The surface at issue lay on a double-stranded-RNA-binding protein from Flavobacteriales, a small domain of the kind that grips RNA duplexes. The antibody fragment covered mainly a face built from β-strands, together with the loop that turns between two of them and one lysine on a nearby helix. It was a mixed surface. Lysines and arginines dominated it, a few glutamates interrupted them, and valines and a phenylalanine offered greasy patches in between. Every structure and every binding outcome described here was computed, and none was measured at the bench.

The target had this sequence: MTNPIVKLAETCQKIYRENIITRVVKKEGLDHCPTITVEIELPDGRVFKASAENQKAAKQKAAKKALEKLR

The starting antibody, heavy chain then light chain, was: VH: QVQLVQSGAEVKKPGASVKLSCKASGFTSDDYSISWVRQAPGQGLEWMGEIVIGTGTTNYAQKFQGRVTITADTSTSTAYMELSSLRSEDTAVYYCARLEELRVKEDTGFLARVFDSWGQGTLVTVSS VL: DIQMTQSPSSLSASVGDKVTITCHASQGPSLSLAWYQQKPGKAPKPLIYAASSLLSGVPSRFSGGGSGADYTLTISSLQPEDFATYYCQQNRIRSSTFGQGTKVEIK

Computed backbone of the complex, before any changes:
């Protein structure tokens, strides 16, 4: 199964010929059990946000939301 | 019920620095950002930079890179902007503004950004 | 860099007129485009986000539209309190760009 972040990047390159941008916007909770919030911005300015226990999982959740909104 | 209250007017000489404050009330330091936007007399709005409250990450407009420093103190809900090496063309009203991310009603899957709350502005005058 | 060009730079209109202001983005589409109203001596006030969504408390005579690189703000029937300067804005991660502004004056 294709990584949602990779799929999103490939889809956006195909549609817009531009890269997605990601960033961590919040880290909270205990060091061994953190909650990480990530944003992904599409080339058209749409923003998708998600939280998880690590950065990779949060990015995957946000990428899945973005893929649901692309054709 | 978000309010942003800025520090008072400043008069500075060329070459000096100024540090302005922006105290936020009625909201938490969730994953919002605070931007600084200036407006010279009779001119339009010019974005200077931002700080992401949840991480402390800053982004600056290229024009101000190297002269501007934006910081925040989450314990007091206060953001600061310091502009160094002042020149007469830095005479302006300086606003702080909070970036909100709002759901679009027809599409609950994405957010759109807007400066929903603005401070009252702080006049900085730079004169010889 | 992304440039936002508004047209016209100023206009004169009478109460009751329909007013349309345009905003051209050097790179589109701009689905996070916002519009602001500013009166002399006051901070800008948000009107529209996401190109066409009205902020709470904004009168329904204001509307936004457009697609691709070209966007509009329309005031369907100008009121005395609408004489102000209007700005479009494109928001992106790590940067923000305002248009030059459009001053709406009473005729």
């Amino acid at each position: 199964m294709t990584n949602p972040i990779v799929k999103l990047a490939e889809t956006c390159q195909k549609i817009y010929r531009e890269n997605i941008i990601t960033r961590v916007v919040k880290k909270e909770g205990l060091d061994h059990c953190p909650t990480i919030t990530v944003e992904i911005e599409l080339p058209d300015g749409r923003v998708f946000k998600a939280s998880a226990e690590n950065q990779k999982a949060a990015k995957q959740k946000a990428a899945k939301k973005a893929l649901e909104k692309l054709r | 019920q978000v309010q942003l209250v800025q520090s008072g007017a400043e008069v500075k000489k060329p070459g000096a620095s100024v540090k302005l404050s922006c105290k936020a009330s009625g909201f938490t330091s969730d994953d919002y950002s605070i931007s600084w936007v200036r407006q010279a007399p009779g001119q339009g709005l010019e974005w200077m930079g931002e700080i992401v409250i949840g991480t402390g990450t800053t982004n600056y407009a290229q024009k101000f890179q190297g002269r501007v420093t934006i910081t925040a103190d989450t314990s007091t809900s206060t953001a600061y902007m310091e502009l160094s090496s002042l020149r007469s063309e830095d005479t302006a009203v300086y606003y702080c503004a909070r970036l909100e991310e709002l759901r679009v009603k027809e599409d609950t899957g994405f957010l759109a950004r807007v400066f929903d709350s603005w401070g009252q502005g702080t006049l900085v005058t730079v004169s010889s | 860099d992304i440039q936002m060009t508004q047209s016209p730079s100023s206009l004169s209109a009478s109460v009751g007129d329909k007013v349309t202001i345009t905003c051209h983005a050097s790179q589109g589409p701009s689905l996070s485009l916002a519009w602001y109203q500013q009166k002399p001596g006051k901070a800008p006030k948000p009107l529209i986000y996401a190109a066409s969504s009205l902020l709470s408390g904004v009168p329904s005579r204001f509307s936004g539209g457009g697609s691709g690189a070209d966007y509009t703000l329309t005031i369907s029937s100008l009121q005395p309190e609408d004489f102000a300067t209007y700005y479009c804005q494109q928001n992106r991660i790590r940067s923000s760009t305002f248009g030059q502004g459009t001053k709406v004056e009473i005729k």

Residues are numbered sequentially along each chain as shown, not by an antibody scheme. H: and L: mark the binder's heavy and light chains; residues without a prefix belong to the target.

In the starting model, the heavy chain answered the target's positive charges with acids: H:D30 with K26, H:D31 with K49, H:E50 with R23 and H:D107 with K69. H:R113 reversed the pattern, pairing with E39 and E41. H:F110 lay on R46 and F48. The light chain held the loop around P43, D44 and G45, and reached E41 through L:R92 and L:I93.

The first mutant carried L:R92E, in the third light-chain loop. The outcome of L:R92E for engagement of the target was, by prediction, a loss, and the starting design remained the current lead. In that lead, the arginine packed against E41 and its side chain hydrogen-bonded to the backbone of P43. The mutant's own interface could not be modelled reliably. A likely reason is charge: glutamate put a negative group where a positive one had faced E41.

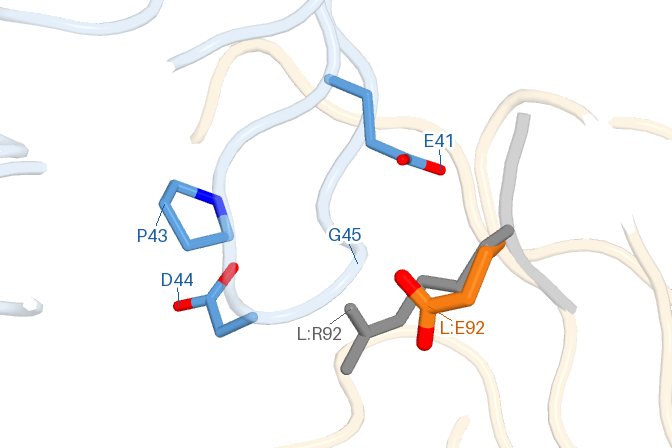
L:R92E laid onto the earlier design's pose, with the old side chain in gray, the new one in orange and target residues E41, P43, D44 and G45 in blue. Only one of the repeated predictions is pictured each time, with dashes for its possible hydrogen bonds; a bond that most other predictions lack is treated as absent in the text.

The next mutant joined two substitutions, H:D107R + L:L31K. It was scored against the current lead, and its predicted binding was judged far worse, so neither change was kept. H:D107 had formed a salt bridge with K69, while L:L31 had packed on D44 and R46 and shared a backbone-to-backbone hydrogen bond with D44. No dependable placement emerged for either new residue. Arginine facing K69 would probably have set two positive charges against each other, but the pair was tested together and the blame cannot be divided.

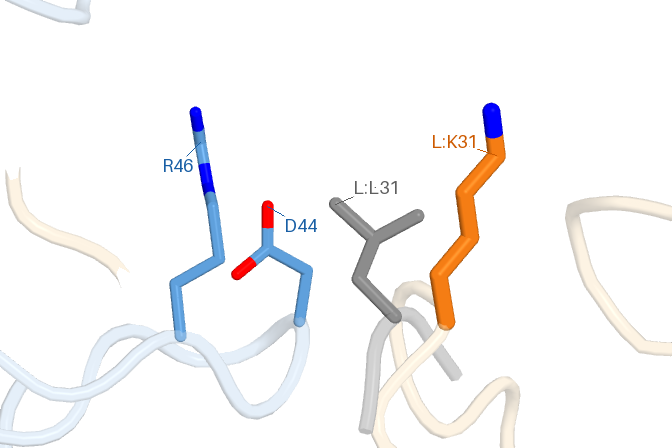
L:L31K laid onto the earlier design's pose, beside target residues D44 and R46.

L:R92H returned to the position facing E41. For this mutant, predicted binding to the target probably deteriorated, and the lead kept its arginine. The contacts at stake were again the packing on E41 and the side-chain hydrogen bond to the backbone of P43. The model gave no trustworthy view of what histidine did instead. Histidine is shorter than arginine and carries less positive charge at neutral pH, which may have made it a poorer partner for E41.

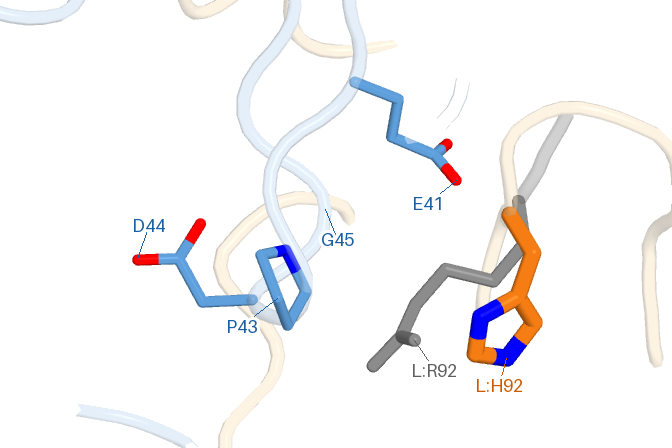
L:R92H laid onto the earlier design's pose, with target residues E41, P43, D44 and G45.

H:D31L altered the first heavy-chain loop. Of the two, the current lead and the H:D31L mutant, the better predicted binder was the current lead. H:D31 had packed on K26 and formed a salt bridge with K49. The mutant's arrangement at the interface remained uncertain, but leucine has no charge to offer either lysine, and that loss is the simplest inference.

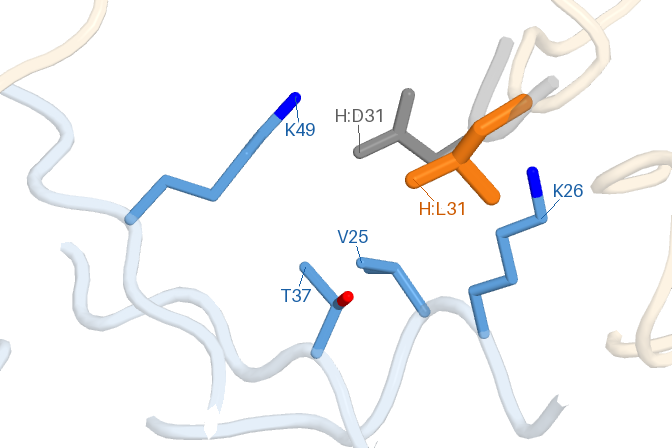
H:D31L laid onto the earlier design's pose, with target residues V25, K26, T37 and K49.

The following mutant combined H:G54P, in the second heavy-chain loop, with L:S32D, in the first light-chain loop. The predicted effect of H:G54P + L:S32D was strongly unfavorable for binding, and both were dropped. H:G54 had made only marginal contact with V25. L:S32 had done more, packing on G45 and using its side chain to hydrogen-bond to that residue's backbone. Neither replacement settled into a position the model could support. Aspartate was larger than serine and charged, which may have suited the spot beside G45 poorly, but the proline could equally have been responsible.

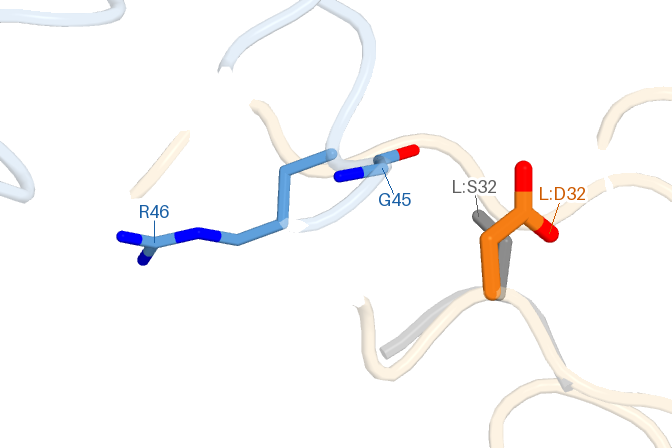
L:S32D laid onto the earlier design's pose, near target residues G45 and R46.

H:R113N changed the long third heavy-chain loop. The outcome of H:R113N for engagement of the target was a predicted loss. In the lead, H:R113 had bridged to both E39 and E41 and packed on V47, despite having the like-charged R23 close by. Asparagine's contacts could not be assigned with confidence. It is shorter and neutral, so it could not have replaced the salt bridges, a probable reason for the decline.

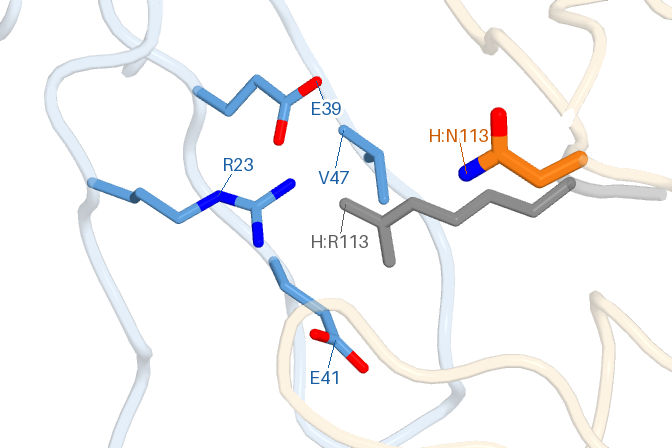
H:R113N, with target residues R23, E39, E41 and V47.

H:G109K added a long side chain to the same loop. The mutant was scored against the current lead, and its predicted binding was judged far worse. The glycine had only brushed F48 and K69. With lysine in its place, the modelled interface lost its certainty. The new residue was bulky and positive in a neighborhood that included K69, so crowding or charge repulsion may have contributed.

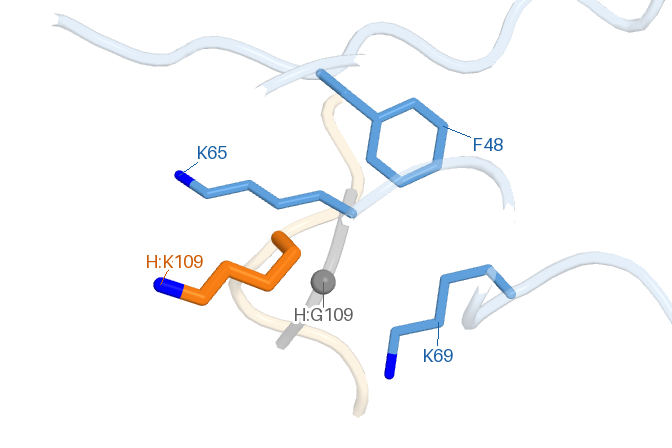
H:G109K, with target residues F48, K65 and K69.

H:R113W tried a large aromatic residue opposite the two glutamates. For this mutant, predicted binding to the target probably deteriorated, and arginine stayed in the lead. The starting contacts were those already described: salt bridges with E39 and E41 and packing on V47. Tryptophan's placement was unresolved. It offered ample bulk but no positive charge, so the inference drawn from asparagine also fits here: E39 and E41 seemed to call for a charged partner.

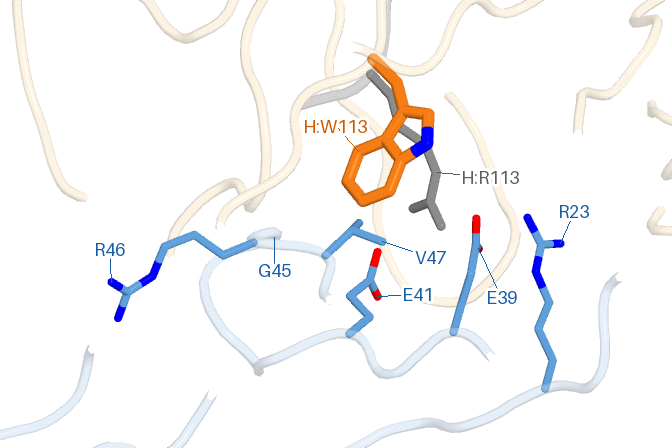
H:R113W laid onto the earlier design's pose, with target residues R23, E39, E41, G45, R46 and V47.

L:P29I moved to the first light-chain loop. Of the two, the current lead and the L:P29I mutant, the better predicted binder was the current lead, by a large margin. L:P29 had packed on Y16 and D44. The model could not place the isoleucine reliably. One possible reason is that a bulkier, greasy side chain had little to gain beside the charged D44.

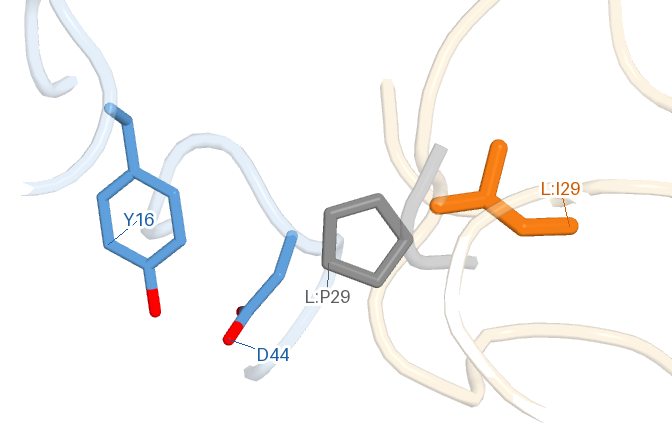
L:P29I laid onto the earlier design's pose, with target residues Y16 and D44.

L:P29S put a small polar residue at the same position. The predicted effect of L:P29S was favorable for binding, and the mutant became the current lead, with serine carried forward. The contacts did not explain this. Serine touched P43 and D44 only lightly, the packing on Y16 was gone, and H:D107 no longer packed on K69. Serine's small size and polarity may have suited the loop, but that remains a tentative reading.

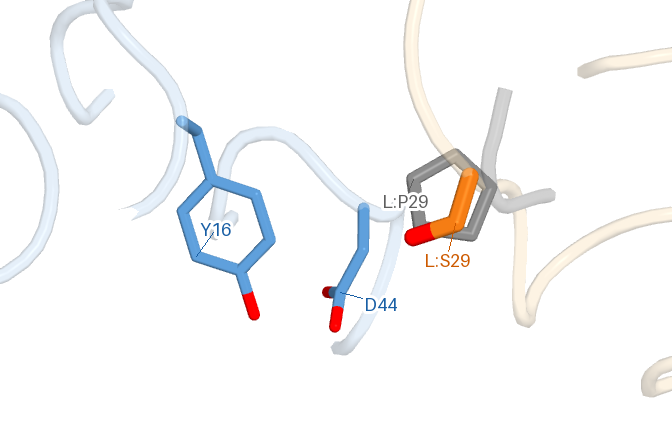
L:P29S, with target residues Y16 and D44.

H:D30G was built on the new lead. The outcome of H:D30G for engagement of the target was a predicted loss, so aspartate was retained. H:D30 had formed a salt bridge with K26, whereas glycine merely grazed V25 and K26. In this version of the antibody, losing the negative charge opposite K26 was the likely cost.

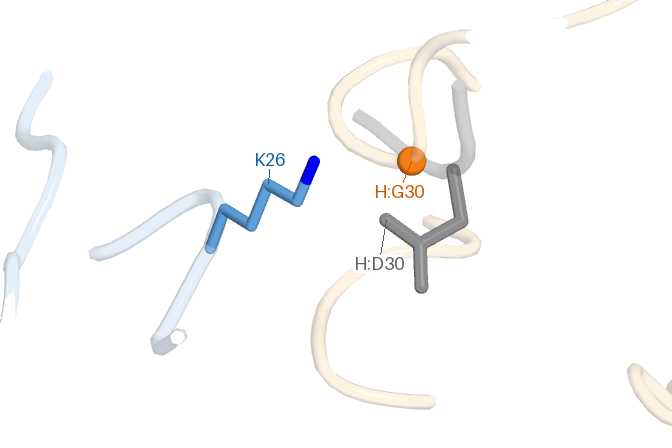
H:D30G, with target residue K26.

Two arginines were replaced together in H:R113P + L:R92N. The mutant was scored against the current lead, and its predicted binding was judged far worse. In this lead, H:R113 bridged to E39 and packed on V47, while L:R92 bridged to E18, packed on E41 and hydrogen-bonded through its side chain to the backbone of P43. Neither new residue could be placed with confidence. Both substitutions removed a positive charge from an acidic neighborhood, which probably mattered, though their separate shares are unknown.

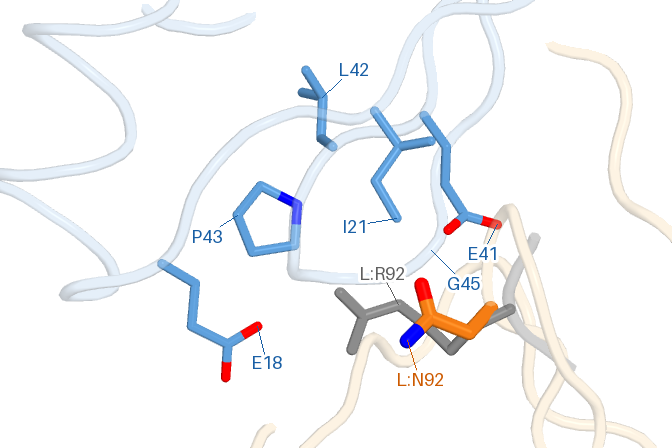
L:R92N laid onto the earlier design's pose, with target residues E18, I21, E41, L42, P43 and G45.

H:F110N exchanged an aromatic residue for a small polar one. For this mutant, predicted binding to the target probably deteriorated, and phenylalanine stayed. H:F110 had packed on R46 and F48; asparagine made only slight contact with R46, V47 and F48. Other contacts went too: the backbone hydrogen bonds of H:L111 with V47 and of L:L31 with D44, and the packing of H:R113 on V47. Asparagine probably lacked the bulk and greasiness to cover this patch.

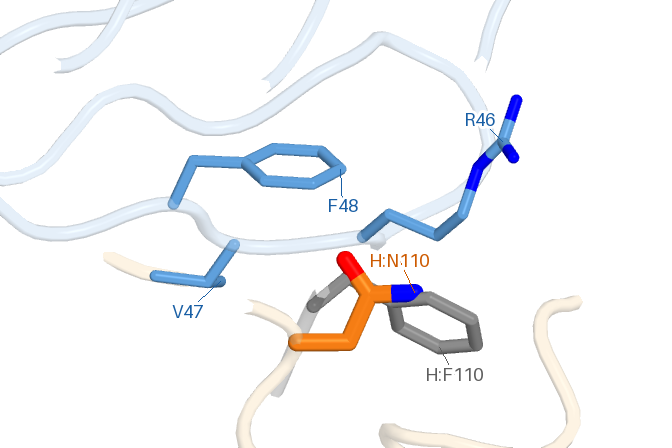
H:F110N, with target residues R46, V47 and F48.

L:L31Y revisited the light-chain residue beside D44, this time alone. Of the two, the current lead and the L:L31Y mutant, the better predicted binder was the mutant, by a large margin. It became the current lead, with L:P29S still in place. Leucine had packed on R46 and held a backbone-to-backbone hydrogen bond with D44. Tyrosine kept that bond and packed on D44, G45 and R46, while L:S30 gained a backbone hydrogen bond of its own with D44. There were costs: H:L111 stopped packing on V47, and L:R92 lost its hydrogen bond to P43. The larger aromatic side chain probably paid for them by covering more of the loop.

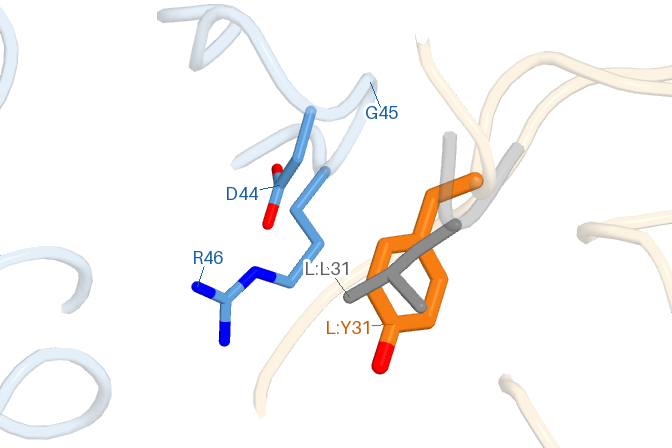
L:L31Y, with target residues D44, G45 and R46.

The next mutant paired H:S29L with H:L111Y. The predicted effect of H:S29L + H:L111Y was favorable for binding, and both entered the current lead. H:S29 had only skimmed K26, and its leucine replacement made no lasting contact with the target. At position 111, the backbone-to-backbone hydrogen bond with V47 survived the change, and tyrosine added packing on K49. H:D31 also gained a salt bridge with K26. The visible new contact at the substituted positions came from tyrosine, but the two changes arrived together and the gain cannot be assigned to either.

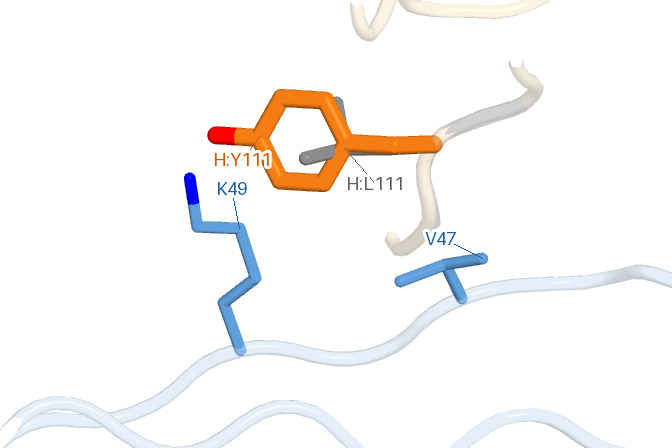
H:L111Y, with target residues V47 and K49.

H:Y111I then tested the new tyrosine. The outcome of H:Y111I for engagement of the target was a predicted loss, so tyrosine remained. The residue's own contacts did not account for this: isoleucine kept the backbone hydrogen bond and packed on both V47 and K49. The losses lay elsewhere, where H:R113 left V47, L:S29 left D44 and L:R92 left P43. Isoleucine's smaller, non-aromatic side chain may have supported the surrounding interface less well.

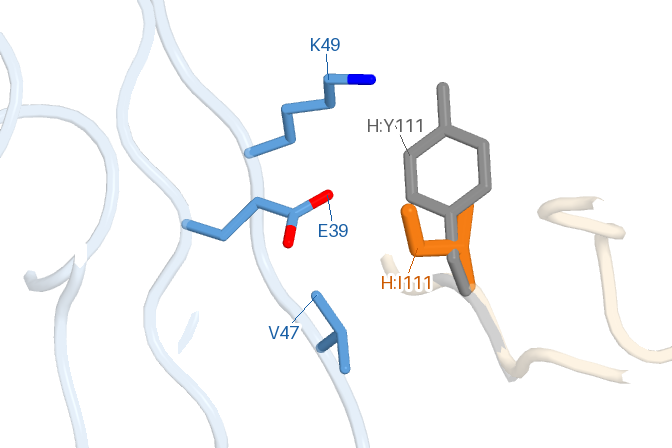
H:Y111I, with target residues E39, V47 and K49.

L:Y31M asked whether a flexible greasy side chain could stand in for the light-chain tyrosine. The mutant was scored against the current lead, and its predicted binding was judged far worse. Methionine preserved the backbone hydrogen bond with D44 and the packing on D44 and R46, but not the packing on G45. L:S29 also ceased to pack on D44, and L:S30 lost its backbone hydrogen bond there. The missing aromatic ring is the plainest candidate for the cause.

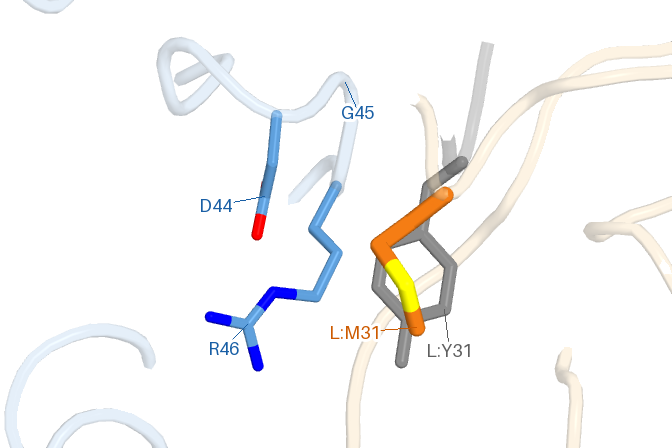
L:Y31M, with target residues D44, G45 and R46.

H:D30T returned to the first heavy-chain loop. For this mutant, predicted binding to the target probably persisted unchanged, and the lead was left as it was. By this stage H:D30 itself only touched K26 lightly, and threonine did the same. With H:D31 now bridging to K26, the charge at position 30 had perhaps become dispensable.

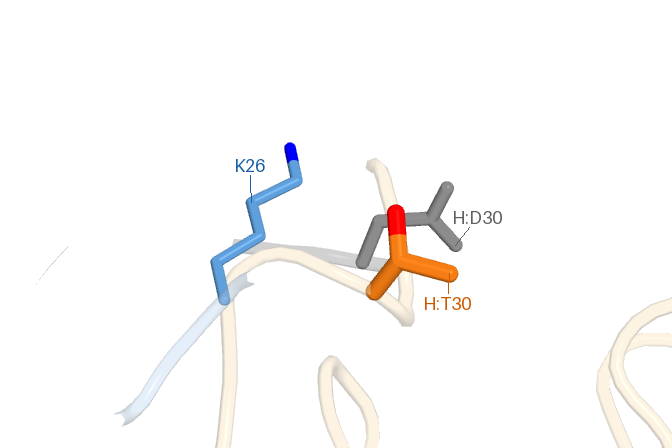
H:D30T, with target residue K26.

The best design overall was therefore the one carrying L:P29S, L:L31Y, H:S29L and H:L111Y, predicted to bind far better than the starting antibody. Its sequence was: VH: QVQLVQSGAEVKKPGASVKLSCKASGFTLDDYSISWVRQAPGQGLEWMGEIVIGTGTTNYAQKFQGRVTITADTSTSTAYMELSSLRSEDTAVYYCARLEELRVKEDTGFYARVFDSWGQGTLVTVSS VL: DIQMTQSPSSLSASVGDKVTITCHASQGSSYSLAWYQQKPGKAPKPLIYAASSLLSGVPSRFSGGGSGADYTLTISSLQPEDFATYYCQQNRIRSSTFGQGTKVEIK

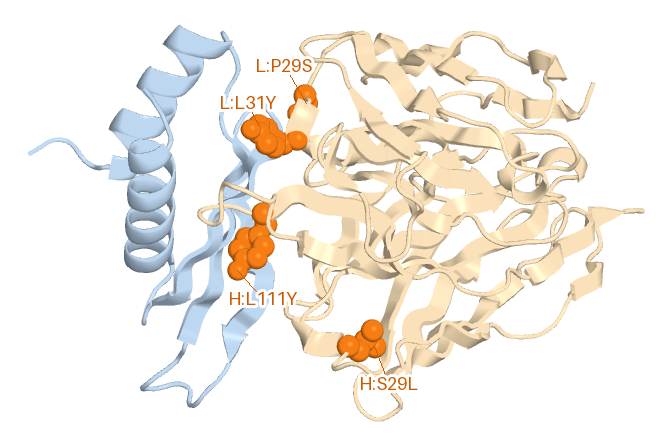
The whole final complex, with the target in pale blue, the binder in pale orange and the side chains that differ from the start as orange spheres.

What this target wanted from a binder, as far as the predictions can say, was a close match to its alternating charges and a well-covered loop. Around D44 and G45, they favored tyrosine at L:31 over leucine or methionine, and a small polar serine at L:29 over proline or isoleucine. In the final model, the side chain of L:S29 hydrogen-bonded to the backbone of P43, D44 and G45.

Near E39 and E41, the predictions favored arginine at H:113 and L:92. Asparagine and tryptophan each fell short at H:113, as did glutamate and histidine at L:92. Proline at H:113 and asparagine at L:92 failed only as a pair. Opposite the lysines, an acid at H:31 was favored over leucine. The acid at H:30 mattered in an earlier lead, yet threonine served equally well later. H:D107 faced K69, but its replacement was tried only alongside another change.

On the greasier part of the surface, phenylalanine at H:110 was favored over asparagine for covering R46 and F48. Tyrosine at H:111 was favored over isoleucine, although its advantage over the original leucine was never separated from H:S29L. H:E50, H:V52, H:T55, H:E101 and L:I93 also made contacts in the final model, but were never varied.

The predictions advised against placing an acid at L:92 beside E41, removing the positive charge at H:113, or adding a long lysine at H:109. They also gave reason for caution over H:G54P and L:S32D, which were tested only together.